The target was the TrpR-like protein YerC/YecD from the Patescibacteria group.

Target sequence: MRTSTQKLNPSFKSQLIKTFAQTLLDLEKPQEAEVFLKDFFNDAELETFAKRLAVAYWLKKGRSYENIKRNIKISSATVSTIQNLMEKPGFKLAIKKMEAEEWANVWSQRIRKFVRK

Starting nanobody binder, numbered sequentially along the chain: QVQLQESGGGLVQPGGSLRLSCAASGDIFDIIVAGWYRQAPGHQRELVAVKIGGYKPIYTESVKGRFTISRDNARKMVYLQMNSLKPEDTAVYYCNALVFPDRFDGDDVAEYWGQGTQVTVSS

Computed backbone of the complex, before any changes:
């Protein structure tokens, strides 16, 4: 006889993950997001996740392993792992969001330069 | 491929108001830059307003305080609220967007223009 009175079943685990994702969506201001990240994760966790995102982005932009390793202090094994993960939908989504922000930065500088003349 | 469709132009008296709408459709991941330009007969097309990502909107001097650009990301809409209209605002108004496509393997942004909507301010 199986019982689930004291354990997390797969569908409840999925609900917990969905709740966490919704909490992330509700962090609308950069300040809110930074406070949440700093308090919710320890320093090692936060650094690991921030590096993972940056490395994925730089790999997408065509940077070499050697260039990346010098800028972030990360092993070749870790860079290779991230390269293999870049095809996953969650990584592709995150990279596209970062690219869109970079384009916005470029255009903001160009337009402000013209307006300030 | 992306289409921009303007609406909301028309004839209005001086001091009146109009709201222009621009509906964007197609392969859109993000509208990175949204803008409104206008062209009067015998003149060059000029910037009216531009909204870039999360940055403050930028307006040409002659419309500051009268016009407001805004957008609805969920509906992929761009708006221009035009208040205190003057005869000098008479022009064809064009929606412009720099779009990042929805394809996962696409990395090319592209610029699109609408067909234009006429705004006429006269008594």
């Amino acid at each position: 006889m199986r019982t689930s009175t004291q354990k997390l079943n797969p569908s409840f685990k999925s609900q917990l993950i969905k709740t966490f994702a919704q909490t992330l969506l509700d962090l609308e201001k950069p300040q809110e997001a930074e406070v949440f990240l700093k308090d919710f994760f320890n320093d090692a966790e936060l650094e690991t996740f921030a590096k993972r995102l940056a490395v994925a982005y730089w790999l997408k932009k065509g940077r070499s392993y050697e260039n990346i390793k010098r800028n972030i202090k990360i092993s070749s094994a870790t860079v290779s792992t991230i390269q293999n993960l870049m095809e996953k939908p969650g990584f592709k989504l995150a990279i596209k969001k970062m690219e869109a922000e970079e384009w916005a930065n470029v255009w903001s500088q160009r337009i402000r330069k013209f307006v300030r003349k | 491929q992306v289409q921009l469709q303007e609406s909301g132009g028309g004839l209005v008296q001086p001091g009146g108001s109009l709201r222009l709408s621009c509906a964007a459709s197609g392969d859109i991941f993000d509208i990175i830059v949204a803008g409104w330009y206008r062209q009067a007969p015998g003149h060059q097309r000029e910037l009216v307003a531009v909204k870039i990502g999360g940055y403050k909107p930028i307006y040409t001097e002659s419309v500051k305080g009268r016009f407001t650009i805004s957008r609805d990301n969920a509906r992929k809409m761009v708006y221009l609220q035009m208040n205190s209209l003057k005869p000098e605002d008479t022009a064809v108004y064009y929606c412009n967007a720099l779009v990042f496509p929805d394809r996962f393997d696409g990395d090319d942004v592209a610029e699109y223009w609408g067909q234009g909507t006429q705004v006429t301010v006269s008594s």

All structures and outcomes reported here were computed predictions, not experimental measurements.

The first mutant changed L to R at position 98, in the binder's CDR3. L98 had no assignable contacts, because the starting design could not be placed reliably on the target. The mutant's predicted affinity was far higher than that of the starting design, and it became the best design so far. It adopted a defined pose with R98 against target W107, possibly because arginine's long, flat-tipped side chain suited the indole ring.

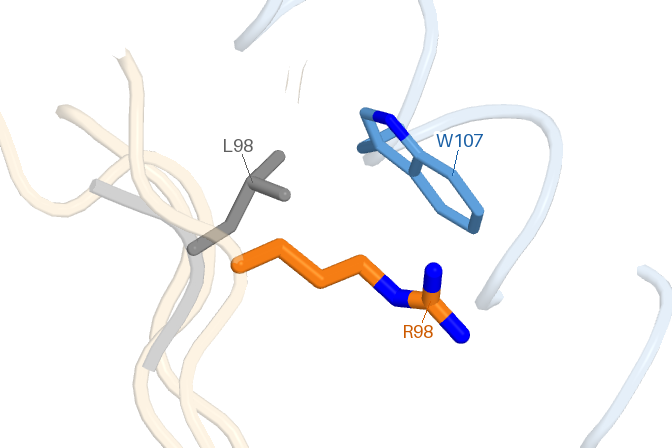
L to R at position 98 beside target W107, with the old side chain in gray, the new one in orange and the target in blue. These views use one predicted model apiece and draw its polar contacts as dashes; the text follows the consensus of the predictions, so the two can differ.

The second mutant combined V to I at position 50, I to P at position 52 and G to Y at position 53, all in CDR2. V50 had touched target I111, I52 had lain against target A104, W107, S108 and I111, and G53 had grazed target A104. This form was predicted to perform far worse than the best design so far. No reliable pose remained. Proline may have removed packing or distorted the loop, but its effect was not isolated.

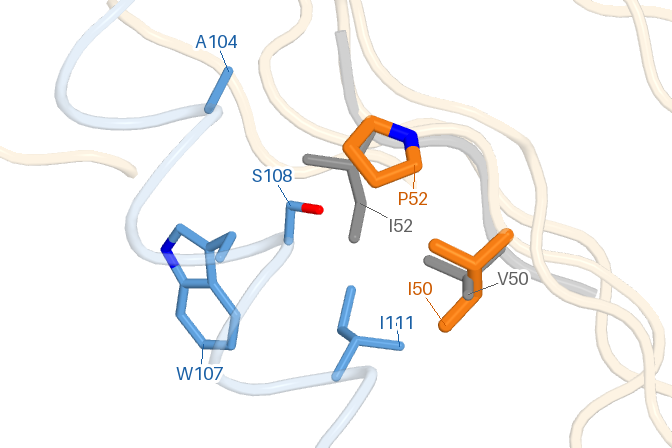
I to P at position 52 and V to I at position 50, with target A104, W107, S108 and I111.

In CDR1, F to W at position 29 replaced a ring that rested on target L93, K96, K97 and A100. Computed affinity went down sharply. The binder could no longer be placed with confidence, suggesting that the larger ring fitted poorly in this design.

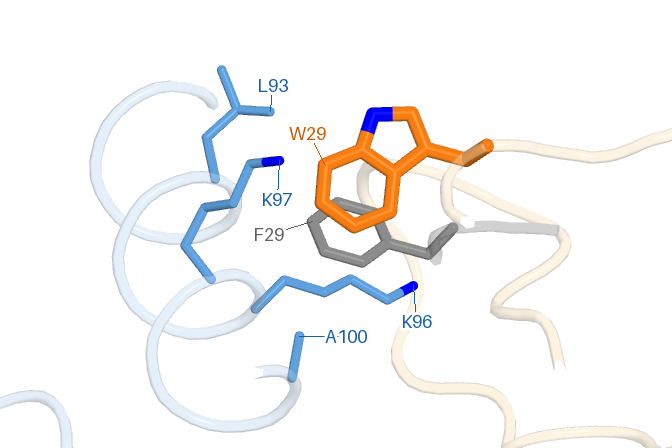
F to W at position 29, with target L93, K96, K97 and A100.

The next mutant carried Y to R at position 55 in CDR2, with F to D at position 104 and D to E at position 108 in CDR3. Y55 had hydrogen-bonded to target N105 and touched target S108, while binder F104 and D108 had only brushed target K96 and W103, respectively. The modelled complex was tighter than with the best design so far, and all three substitutions were kept. R55 retained the tyrosine's partners, reached target A104 and formed a salt bridge with target E101. Binder D104 and E108 made only marginal contacts, so the new charge pair was a plausible, though unisolated, source of the gain.

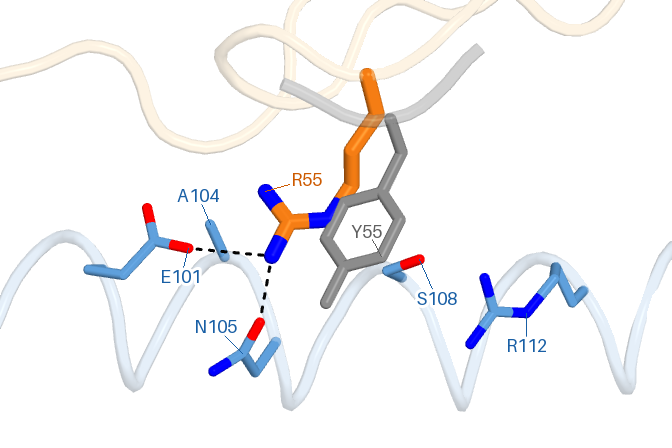
Y to R at position 55, with target E101, A104, N105, S108 and R112.

R to V at position 98 shortened the side chain lying on target W107. This mutant was expected to bind about as well as the best design so far, and R98 was retained. Valine also packed against W107, which implied that a positive charge was not essential there.

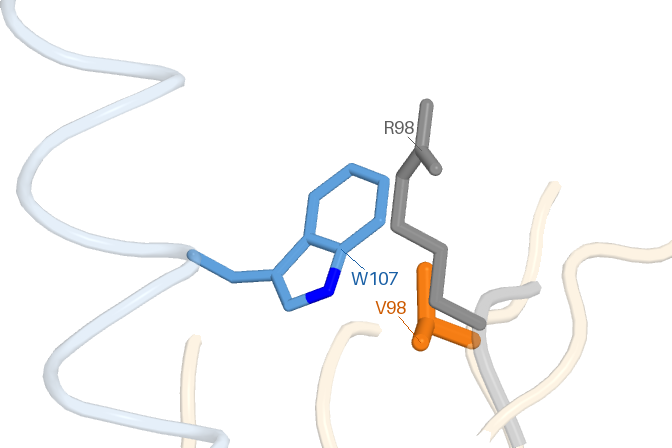
R to V at position 98, with target W107.

R to W at position 55 was paired with D to E at position 104. R55 had engaged target E101, A104, N105 and S108, whereas binder D104 had scarcely reached target K92. Predicted affinity was far lower than that of the best design so far. No dependable pose emerged. Loss of the salt bridge may have contributed, although tyrosine had supported a pose without it, so tryptophan's bulk or the second substitution may also have mattered.

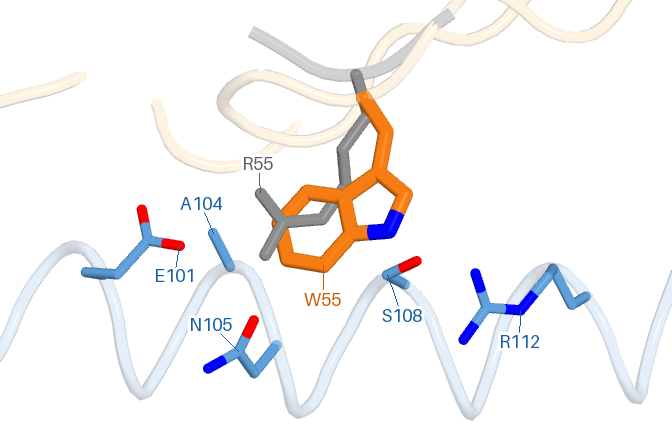
R to W at position 55, laid onto the earlier design's pose, with target E101, A104, N105, S108 and R112.

R to L at position 98 put the starting residue in place of the arginine on target W107. In the prediction, this form performed worse than the best design so far. Leucine still touched W107, but binder F29, V33 and F100 lost contact with target A100, I111 and W103, respectively. Valine had shared the F29 and F100 losses without penalty, so leucine's shape, and its effect on V33, seemed a likelier cause than its lack of charge.

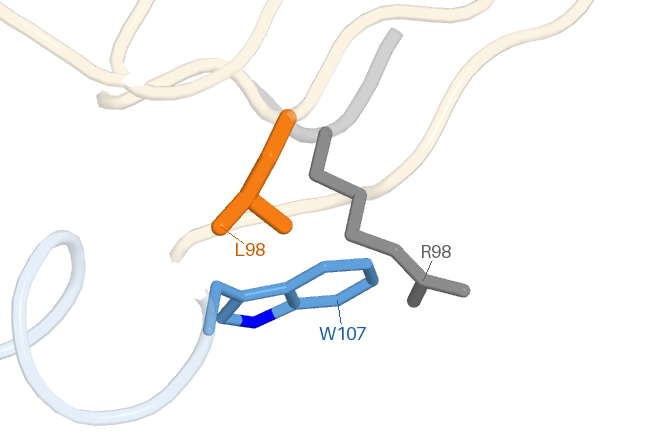
R to L at position 98, with target W107.

R to V at position 55 replaced the residue that paired with target E101 and hydrogen-bonded to target N105. Modelled affinity fell steeply. The pose became uncertain, probably because a short, nonpolar side chain could not make the polar contacts offered by arginine or, in part, tyrosine.

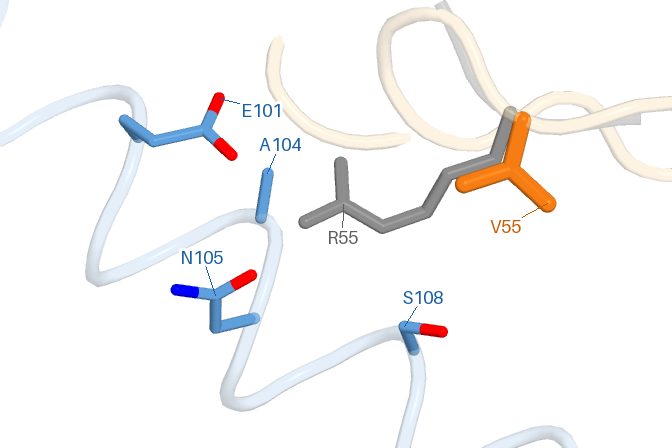
R to V at position 55, laid onto the earlier design's pose, with target E101, A104, N105 and S108.

Another mutant combined D to E at position 30 and V to Y at position 33 in CDR1 with V to Y at position 109 in CDR3. D30 had grazed target A100, V33 had touched target W107 and I111, and V109 had rested on target W103. The predicted complex was much looser than with the best design so far. Both tyrosines kept the valines' partners and E30 formed a salt bridge with target K97, but binder F29 and I32 lost target A100. The larger rings may have displaced CDR1.

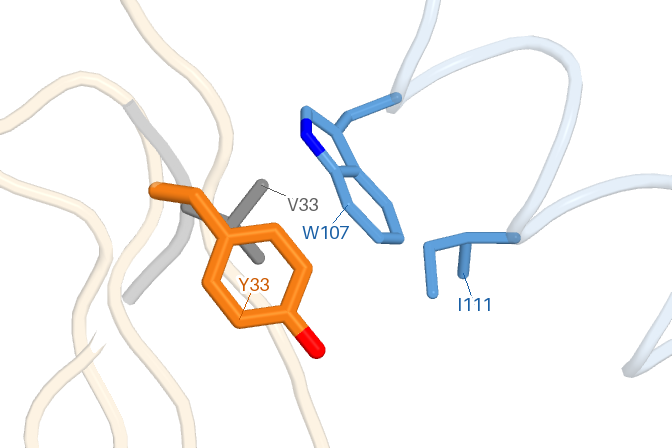
V to Y at position 33, with target W107 and I111.

F to M at position 29 exchanged the ring on target L93, K96, K97 and A100 for a flexible chain. The mutant was expected to bind far less tightly than the best design so far. As with tryptophan, no reliable pose was found, suggesting that phenylalanine's shape mattered beyond its hydrophobicity.

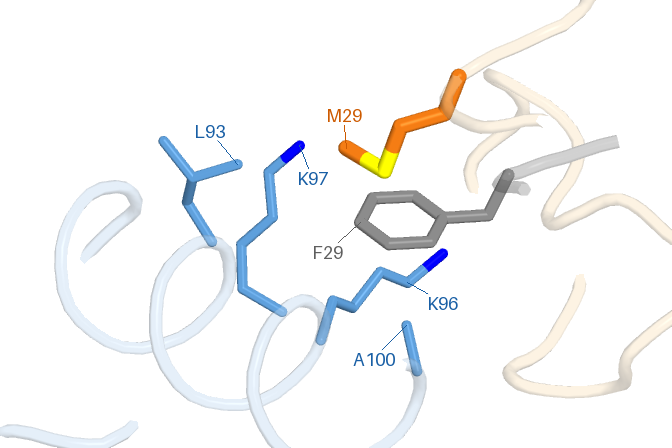
F to M at position 29, with target L93, K96, K97 and A100.

G to R at position 53 and G to R at position 54 replaced two CDR2 residues that had no stable target contact. Computed affinity was higher than that of the best design so far, and both substitutions were carried forward. R53 lay against target A100, E101 and A104 and joined R55 in pairing with E101, while R54 found no lasting partner. The contacts pointed to R53 as the contributor, although neither substitution was tested alone.

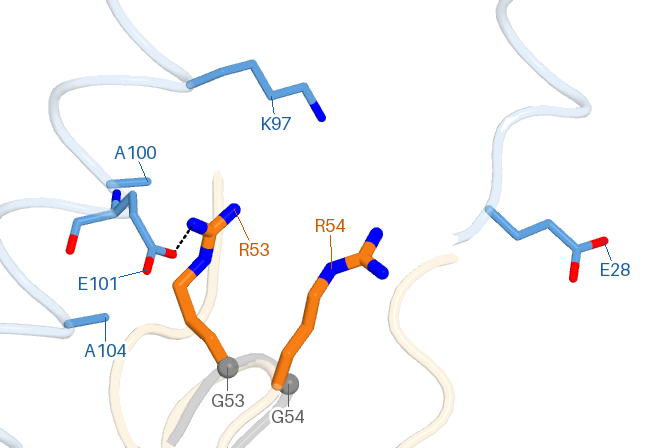
G to R at positions 53 and 54, with target E28, K97, A100, E101 and A104.

In CDR3, F to L at position 100 was combined with D to Y at position 104. Binder F100 had covered target K96, E99, A100 and W103, and binder D104 by now formed a salt bridge with target K92. This form was predicted to perform on a par with the best design so far and was not adopted. L100 no longer reached W103, Y104 only skimmed K96, and binder D102 lost its backbone hydrogen bond to K96. The contacts did not explain why these losses were tolerated.

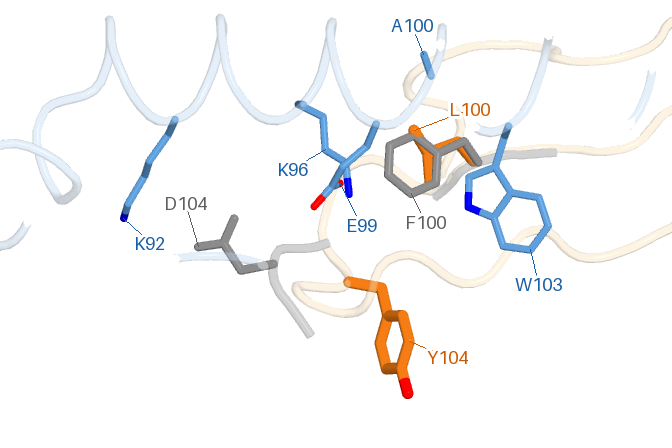
F to L at position 100 and D to Y at position 104, with target K92, K96, E99, A100 and W103.

F to W at position 29 was then paired with V to P at position 109. F29 had touched target L93, K96 and K97, and V109 had touched target W103. Predicted affinity held roughly steady, and neither substitution was kept. W29 contacted K96 and K97 but not L93, and P109 stayed on W103. The substitutions acquired since tryptophan was first tried, or the accompanying proline, may have made the larger ring tolerable.

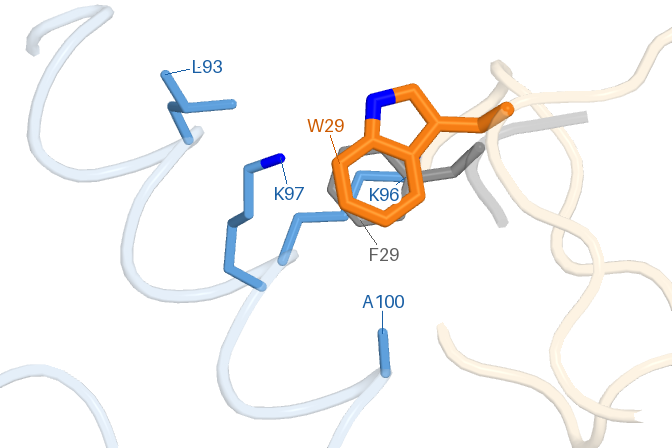
F to W at position 29, with target L93, K96, K97 and A100.

The next mutant carried I to V at position 32 in CDR1, with R to G at position 103 and V to P at position 109 in CDR3. I32 had lain against target A100, W103 and A104, binder R103 had brushed target K96, and V109 had touched target W103. The modelled complex was about as tight as with the best design so far, which stayed in place. V32 and P109 kept their predecessors' partners, and G103 had none. New bonds from binder F29 and D30 to target K97 may have offset lost packing on target I111.

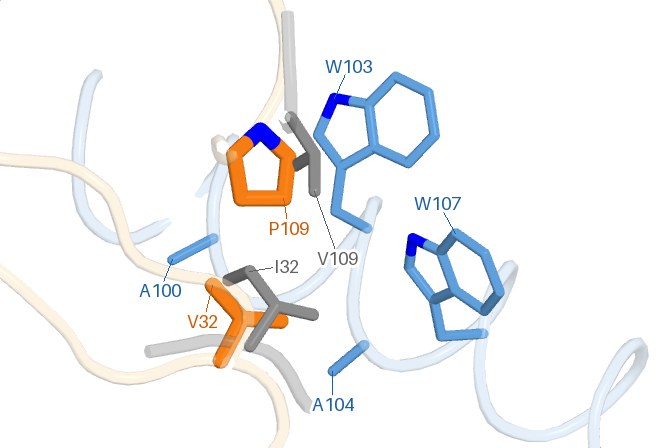
I to V at position 32 and V to P at position 109, with target A100, W103, A104 and W107.

F to W at position 29 and I to V at position 32 were combined with P to L at position 101 in CDR3. F29 had contacted target L93, K96 and K97, I32 had contacted target A100, W103 and A104, and binder P101 had made a backbone hydrogen bond to target K96. The mutant was expected to bind less tightly than the best design so far. L101 preserved that bond, but W29 lost L93, V32 lost A100 and binder V33 lost target I111. Thinner packing along CDR1 was a possible cause.

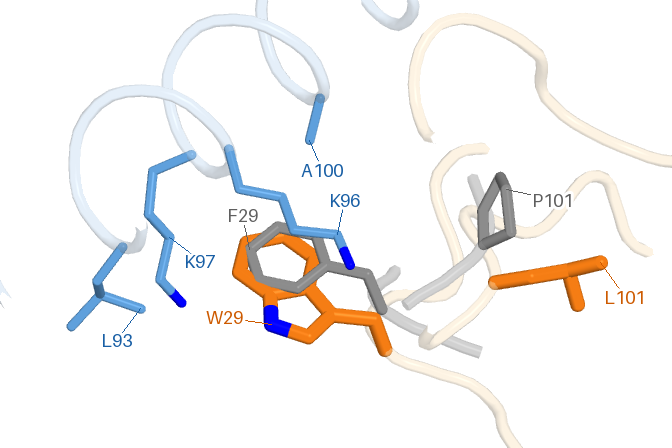
F to W at position 29 and P to L at position 101, with target L93, K96, K97 and A100.

Within CDR1, F to W at position 29 and I to V at position 32 were also combined with D to E at position 30. F29 and I32 had the contacts just described, and D30 had grazed target A100. Predicted affinity was lower than that of the best design so far. W29 kept the phenylalanine's partners and E30 paired with target K97, but packing on target A100 and I111 diminished, and binder R53 came close to the like-charged K97. These costs may have outweighed the added contacts.

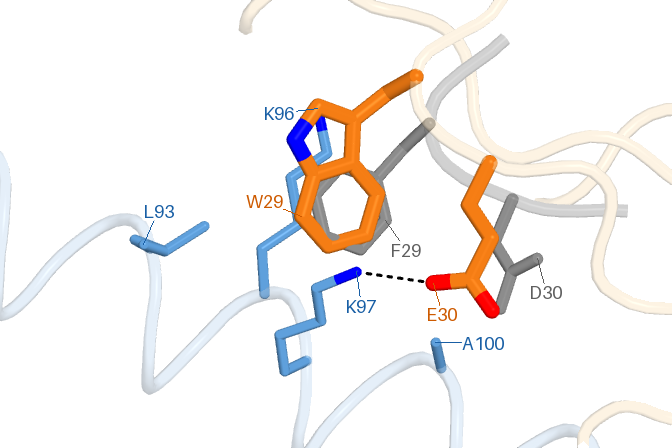
F to W at position 29 and D to E at position 30, with target L93, K96, K97 and A100.

V to P at position 109 was made alone, replacing the valine on target W103. This form was computed to perform on a par with the best design so far and was not adopted. Proline also rested on W103, suggesting that either compact, nonpolar residue sufficed.

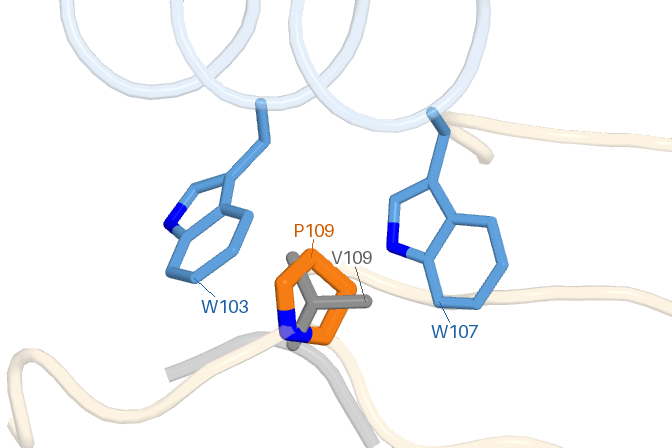
V to P at position 109, with target W103 and W107.

The best design overall carried G to R at positions 53 and 54, Y to R at position 55, L to R at position 98, F to D at position 104 and D to E at position 108. It was predicted to bind far better than the starting design, and its interface was modelled with moderate confidence.

Final sequence: QVQLQESGGGLVQPGGSLRLSCAASGDIFDIIVAGWYRQAPGHQRELVAVKIRRRKPIYTESVKGRFTISRDNARKMVYLQMNSLKPEDTAVYYCNARVFPDRDDGDEVAEYWGQGTQVTVSS

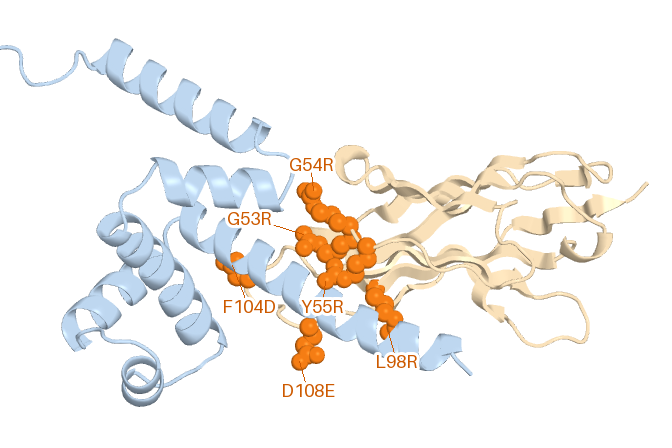
The whole final complex, with the target in pale blue, the binder in pale orange and the side chains that differ from the start as orange spheres.

Overall, the predictions favored a binder that covered the target's helical surface with nonpolar side chains and offered positive charge to target E101. Arginines at binder positions 53 and 55 supplied that charge, and R55 also hydrogen-bonded to target N105. Binder F29 lay on target L93, K96 and K97, while the aliphatic I32, V33, V50, I52 and I58 covered the target from A100 to V115. In CDR3, arginine or valine at position 98 suited target W107, valine or proline at position 109 suited target W103, and positions 101 and 102 made backbone hydrogen bonds to target K96.

The predictions disfavored valine at binder position 55, leucine at 98 and methionine at 29, where tryptophan was tolerated in only one combination. Proline at 52, tryptophan at 55, glutamate at 30 and tyrosine at 33 or 109 appeared only in poorer mutants with several substitutions, so the evidence against each was less direct.